Engineer: The target is a DUF3958 family protein from Listeria seeligeri, possibly a single domain of it: MNEQQETNERDRRIFERNEQNYHEFRFRQEALFKRLDQFWYRDREMNAFLDNHYQDLRHMDQRVIHDLEEQTNQLQKSKRQLADKEDECLHQRLASFREVQ

The starting design is a 63-residue minibinder: MNEKLEEILELQMEILDVLEKLVKVAMEKPDDDETQERLQELFKELQDLRKEARKIAEEAEEE

Where do they meet?

Analyst: The binder lays two helices against a helical face of the target. Helix 1 runs along the target's Tyr22, Phe25, Phe33, Met46, Phe49, Leu57, Met60 and Val64. Helix 2 covers Phe25, Leu32, Leu36 and Phe39, and forms salt bridges with Arg28 and Arg35. All the structures and outcomes here are computed, and none is a measurement.

Engineer: The first candidate is L5H. The binder's Leu5, early in helix 1, rests against the target's Asn18 and Tyr22. How does histidine fare?

Analyst: It ranks lower than the start, which remains the working design. The binder cannot be placed with confidence, so the new contacts are unknown. A polar ring may be a poor substitute for leucine's nonpolar surface.

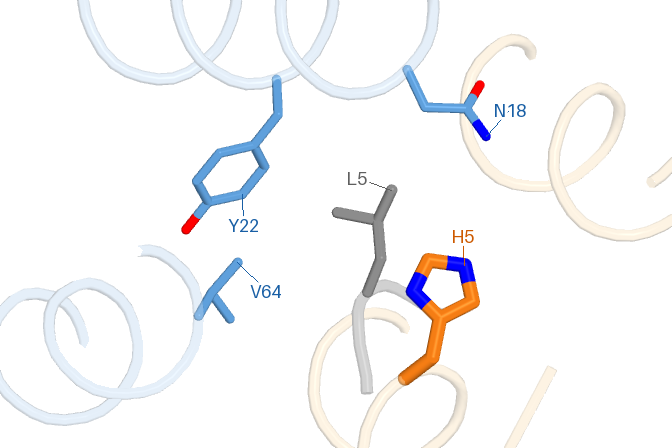
L5H is overlaid on the earlier pose near Asn18, Tyr22 and Val64, with the old side chain gray, the new one orange and target residues blue. Each close-up shows one of several predicted models, with close polar atoms joined by dashes; a bond that most other predictions lack is treated as absent in the text.

Engineer: What about V23A? Val23, in helix 1, only grazes the target's Leu36 and Trp40.

Analyst: That ranks worse, and its binding pose is uncertain. Valine's methyl groups may fill space beside these hydrophobic residues or support the binder's own fold.

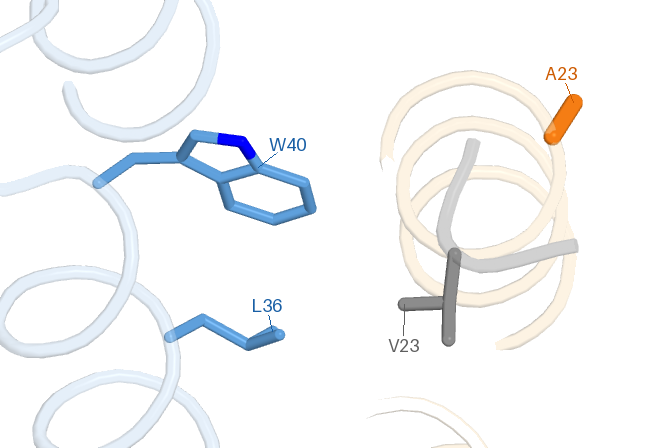
V23A is overlaid on the earlier pose beside the target's Leu36 and Trp40.

Engineer: E59S changes a glutamate late in helix 2 that brushes the target's Asn18 and Asn21. What happens?

Analyst: It ranks far higher and becomes the working design. Ser59 keeps just a faint contact with Asn18. Elsewhere, the binder's Leu5 trades Tyr22 for Val64, Leu22 reaches Trp40, and Leu9 leaves Phe25. Removing a long, charged side chain may let the helices settle differently, but the local contacts hardly explain so large a gain.

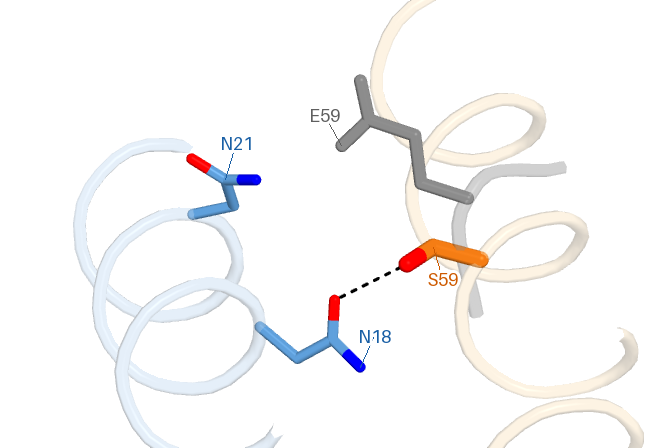
E59S is shown with the target's Asn18 and Asn21.

Engineer: Next door, Ala60 lightly touches the target's Asn18. What does A60V do?

Analyst: The candidate is far inferior by the score. Val60 sits more firmly against Asn18, and the binder's Leu5 and Val23 gain contact with Tyr22 and Trp40, respectively. However, Gln12 loses Met60 and Leu22 loses Trp40. In this setting, the added bulk may disturb how the whole binder sits.

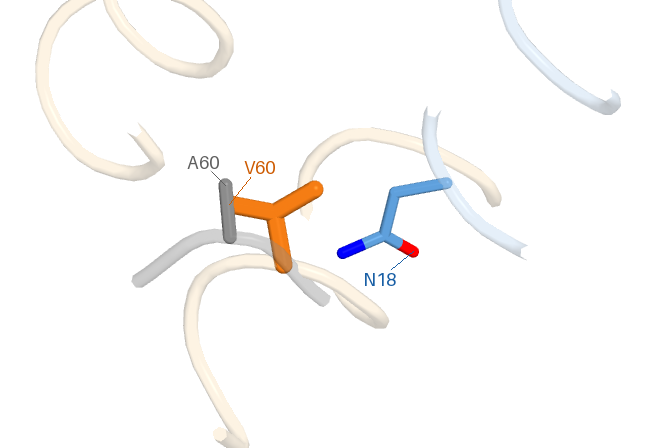
A60V is shown with the target's Asn18.

Engineer: And A26S, where the helix 1 alanine just reaches the target's Trp40?

Analyst: It ranks much worse. Ser26 still grazes Trp40, but the binder's Leu22 loses its contact with that ring. A hydroxyl may be unwelcome in this nonpolar corner, and serine favors helices less than alanine does.

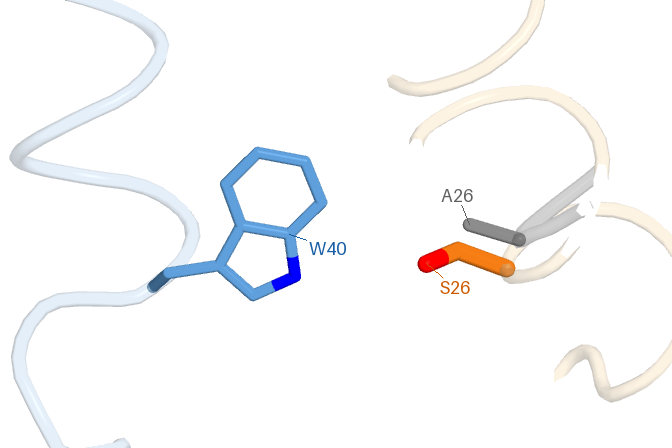
A26S is shown beside the target's Trp40.

Engineer: Ala53, in helix 2, lies against the target's Phe25. How does A53L compare?

Analyst: The prediction is a much weaker binder, with no reliable placement on the target. Alanine probably allows the helix to approach the ring closely, leaving too little room for leucine.

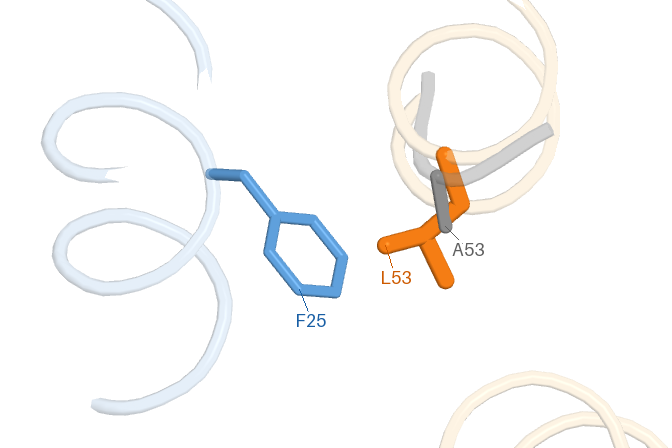
A53L is overlaid on the earlier pose next to the target's Phe25.

Engineer: Leu16 meets that same Phe25 from helix 1. What comes of L16Y?

Analyst: It ranks lower. Tyr16 keeps Phe25, reaches the target's Leu57 and forms a hydrogen bond with Gln29, so the contacts do not explain the decline. Perhaps fitting the larger ring and burying its hydroxyl cost more than the new interactions return.

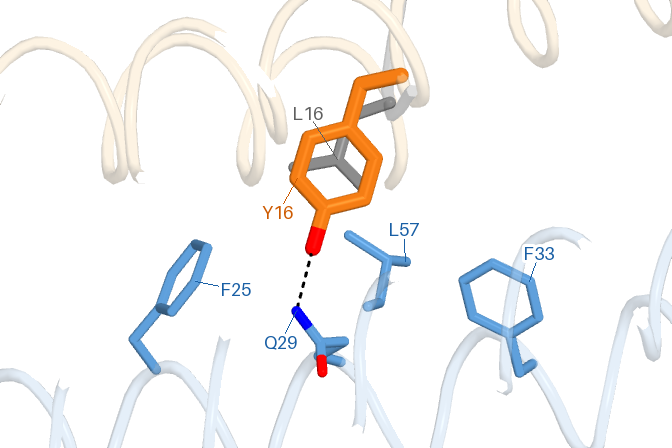
L16Y is shown among the target's Phe25, Gln29, Phe33 and Leu57.

Engineer: L49E replaces a helix 2 leucine that sits against the target's Phe25, Arg28 and Leu32. What is the result?

Analyst: This candidate ranks far worse. Glu49 forms a salt bridge with Arg28 and still touches Phe25, but loses Leu32, and the binder shifts. Its Leu5 leaves Val64, Ile8 leaves Met60 and Arg63, and Glu7 comes near the like-charged Asp67. The salt bridge probably cannot compensate for putting a charge into a largely hydrophobic patch.

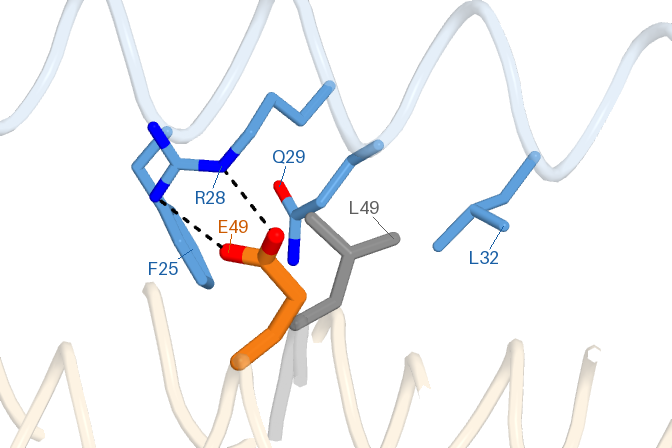
L49E is shown with the target's Phe25, Arg28, Gln29 and Leu32.

Engineer: Back in helix 1, Leu11 leans on the target's Met60. What about L11F?

Analyst: It is expected to bind much more weakly. Phe11 spreads across Asp56, Leu57 and Met60, while nearby contacts rearrange. The binder's Leu9 and Gln12 gain Phe25, and Leu5 trades Val64 for Tyr22, but Ile8 loses Arg63 and Gln12 loses Met60. The ring likely pushes this stretch of helix out of its preferred position.

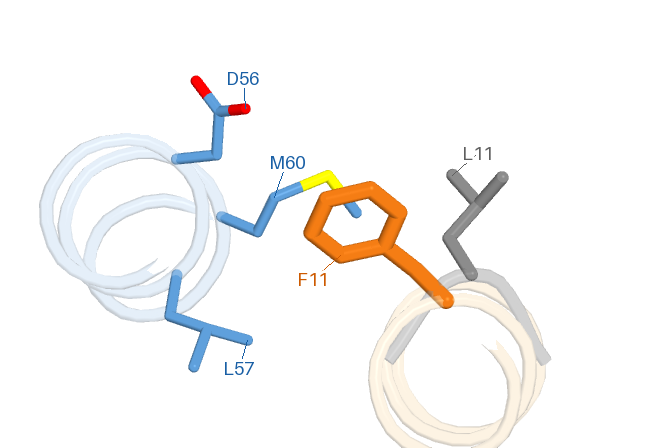
L11F is shown with the target's Asp56, Leu57 and Met60.

Engineer: Glu52, in helix 2, forms a salt bridge with the target's Arg28. How does E52L fare?

Analyst: It is superior by the score, so the working design now carries E59S/E52L. Leu52 nestles against the target's Asn21, Glu24 and Phe25. The binder's Glu45 takes over the pairing with Arg28, and Ile56 gains Asn18. Leucine plausibly extends the nonpolar cover around Phe25 and removes a negative charge near Glu24, while the arginine still has a partner.

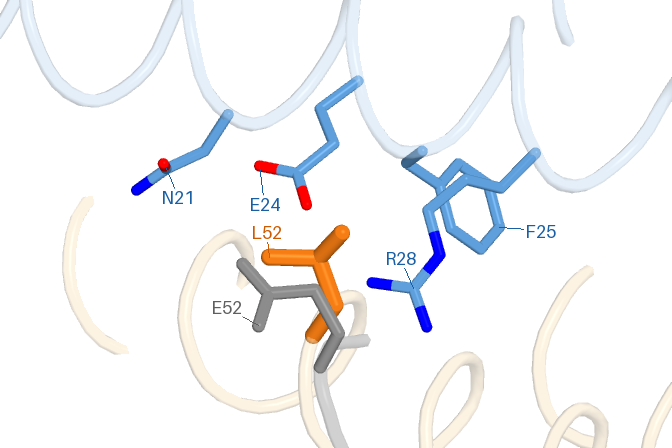
E52L is shown with the target's Asn21, Glu24, Phe25 and Arg28.

Engineer: With Leu52 in place, Ala60 still skims the target's Asn18. What does A60V do on this background?

Analyst: It ranks about the same and is not adopted. This time valine only grazes Asn18; the binder's Ser59 gains a hydrogen bond to that residue, while Ile56 loses contact with it. The earlier penalty therefore seems to depend on context, perhaps on how closely position 60 presses against the target.

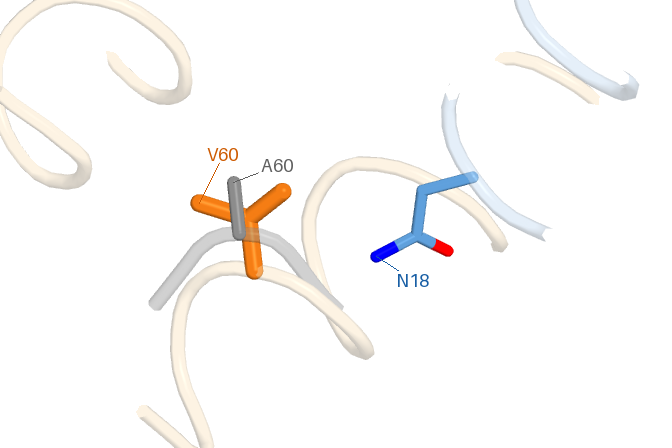
A60V is shown beside the target's Asn18.

Engineer: V23T returns to the valine at the edge of the target's Leu36 and Trp40. How does threonine compare?

Analyst: It ranks worse. Thr23 retains only a light touch on Trp40. The binder's Leu19 gains Phe49 and Ser59 bonds to Asn18, but Gln12 loses its hydrogen bond to Tyr22, Leu22 loses Trp40 and Ile56 loses Asn18. Since alanine is smaller and threonine is similar in shape but polar, both results suggest a need for nonpolar bulk here.

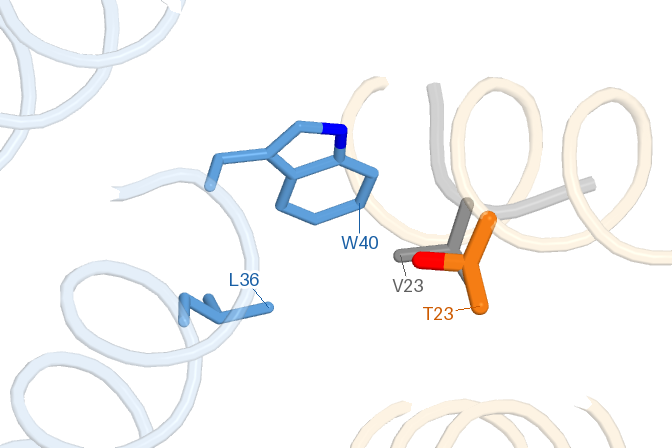
V23T is shown with the target's Leu36 and Trp40.

Engineer: Leu19, in helix 1, contacts the target's Phe33. What happens with L19V?

Analyst: The ranking is essentially unchanged, so Leu19 stays. Val19 touches both Phe33 and Leu50. The binder's Ile15 gains Asp56 and Leu16 gains Phe33, which may make up for the shorter side chain. Leu22 loses Trp40 here too, so that loss alone need not lower a design's rank.

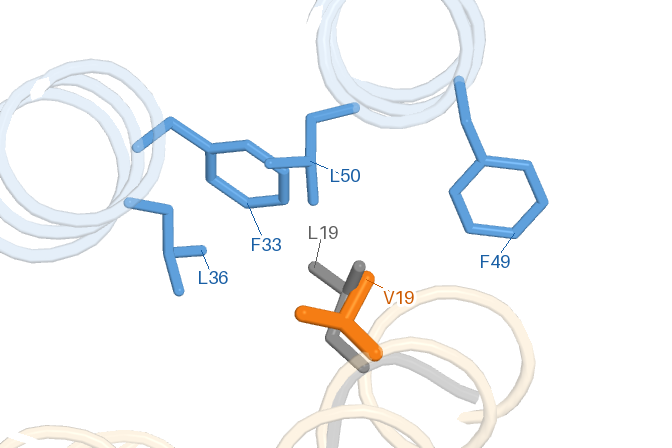
L19V is shown among the target's Phe33, Leu36, Phe49 and Leu50.

Engineer: R38E reverses the charge of a helix 2 arginine lying against the target's Phe39. What is the effect?

Analyst: It ranks level with the working design and is not carried forward. Glu38 keeps Phe39 and adds a salt bridge with the target's Arg35. The binder's Glu41 already pairs with that arginine, so another partner may add little.

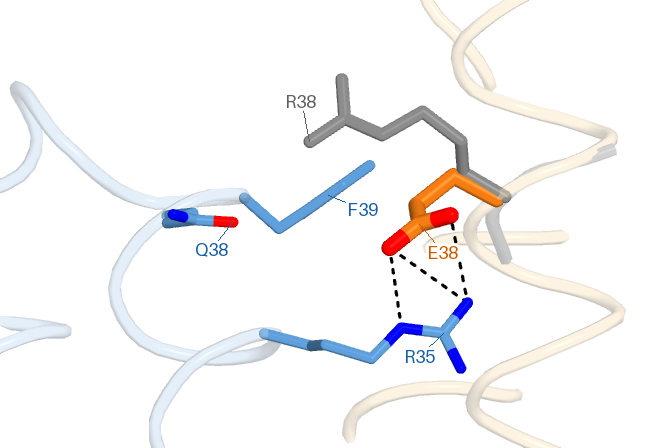
R38E is shown with the target's Arg35, Gln38 and Phe39.

Engineer: Leu5 now rests on the target's Val64. How does L5N do?

Analyst: It ranks far lower. Asn5 makes only glancing contact with Asn18 and Gln71, and the binder moves. Its Ile8 loses Met60 and Arg63, Leu9 loses Tyr22, and Glu7 approaches the negative Asp67. Together with the histidine result, this suggests that a hydrophobic residue here anchors the start of helix 1.

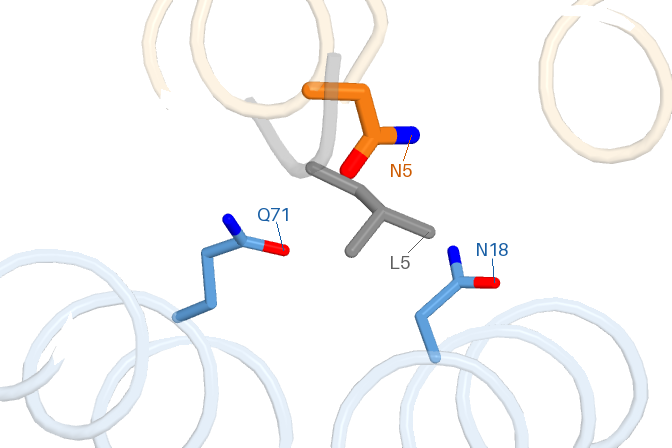
L5N is shown near the target's Asn18 and Gln71, with the old binder overlaid on the new pose.

Engineer: What about L11S, at the leucine touching the target's Met60?

Analyst: The score shows no real difference, and Leu11 is retained. Ser11 still contacts Met60. Given the phenylalanine result, this position seems to tolerate a loss of bulk much better than an increase.

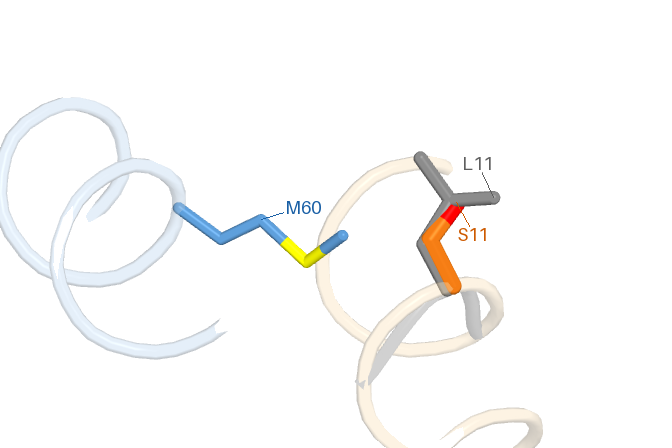
L11S is shown beside the target's Met60.

Engineer: Glu3, in the binder's N-terminal loop, has no consistent contact with the target. Does E3K matter?

Analyst: It ranks much the same, so Glu3 stays. Lysine finds no lasting partner either, which probably explains why reversing the charge has so little effect.

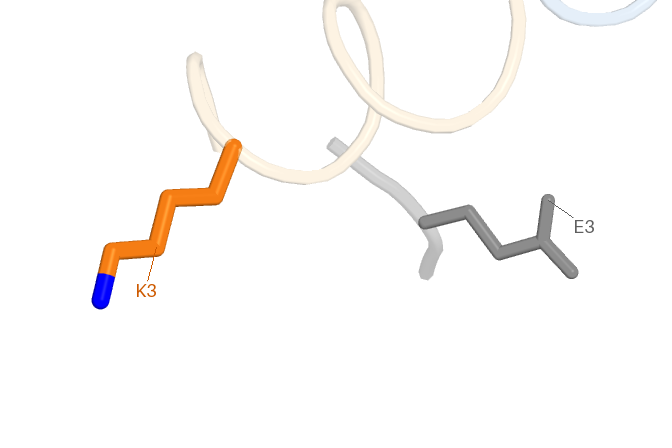
E3K is shown with the old binder overlaid on the new pose and no target residue near enough to draw.

Engineer: In the same loop, Lys4 now only brushes the target's Asp67. And K4H?

Analyst: That ranks on a par with the working design and is not kept. His4 also brushes Asp67, while the binder's Met1 gains Asn18 and Ile56 loses it. The contact with Asp67 seems too marginal for the choice of side chain to matter much.

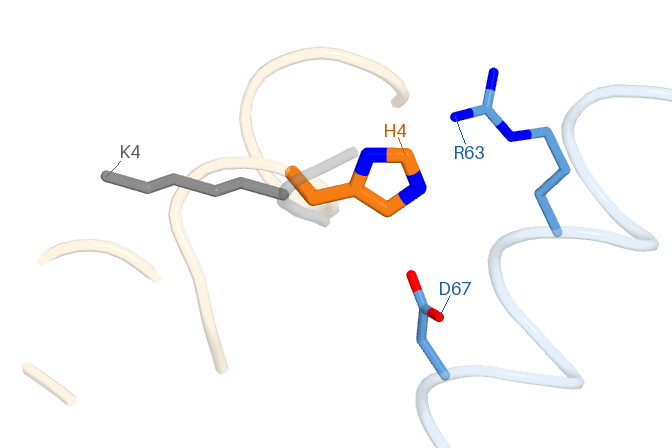
K4H is shown with the target's Arg63 and Asp67.

Engineer: Which design comes out best overall?

Analyst: The one carrying E59S/E52L, which ranks far higher than the start and has a confidently predicted interface: MNEKLEEILELQMEILDVLEKLVKVAMEKPDDDETQERLQELFKELQDLRKLARKIAESAEEE

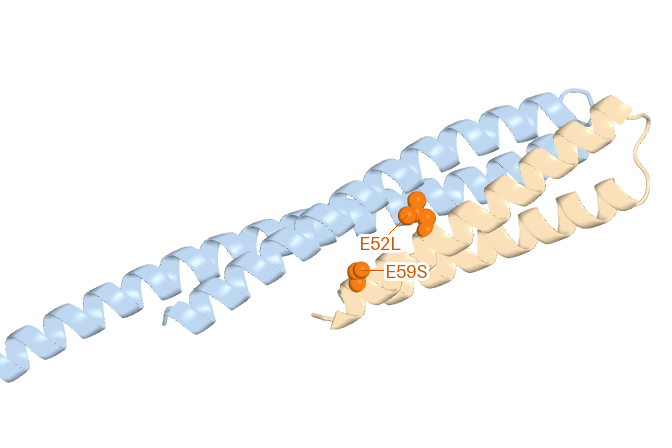
The final complex has the target in pale blue and the binder in pale orange, with the changed side chains at positions 52 and 59 as orange spheres.

Engineer: So what does this target want from a binder?

Analyst: The predictions favor a close-fitting, mostly aliphatic face. On the binder's helix 1, Leu5 and Ile8 cover the target's Val64, Ile15 meets Leu57 and Met60, and Leu19 and Leu22 engage Phe33 and Phe49, respectively. On helix 2, Leu39 and Leu42 cover Phe39. The target's Phe25 is central, surrounded by the binder's Leu16, Leu49, Ala53 and Leu52. Polar support comes from Gln12 bonding to the target's Tyr22, and from Glu41 and Glu45 pairing with Arg35 and Arg28, though these binder residues are never varied.

Among the positions tested, the predictions favor leucine at 5, 16, 49 and 52, valine at 23, alanine at 26 and 53, and serine over glutamate at 59. Positions 3, 4, 19 and 38 tolerate the substitutions tried, 11 accepts serine, and valine at 60 depends on context. They argue against polar residues at 5, 23, 26 and 49, aromatic rings at 11 and 16, and added bulk at 53. An extra hydrogen bond or salt bridge does not by itself raise a design's rank, and preserving the hydrophobic fit appears to matter more.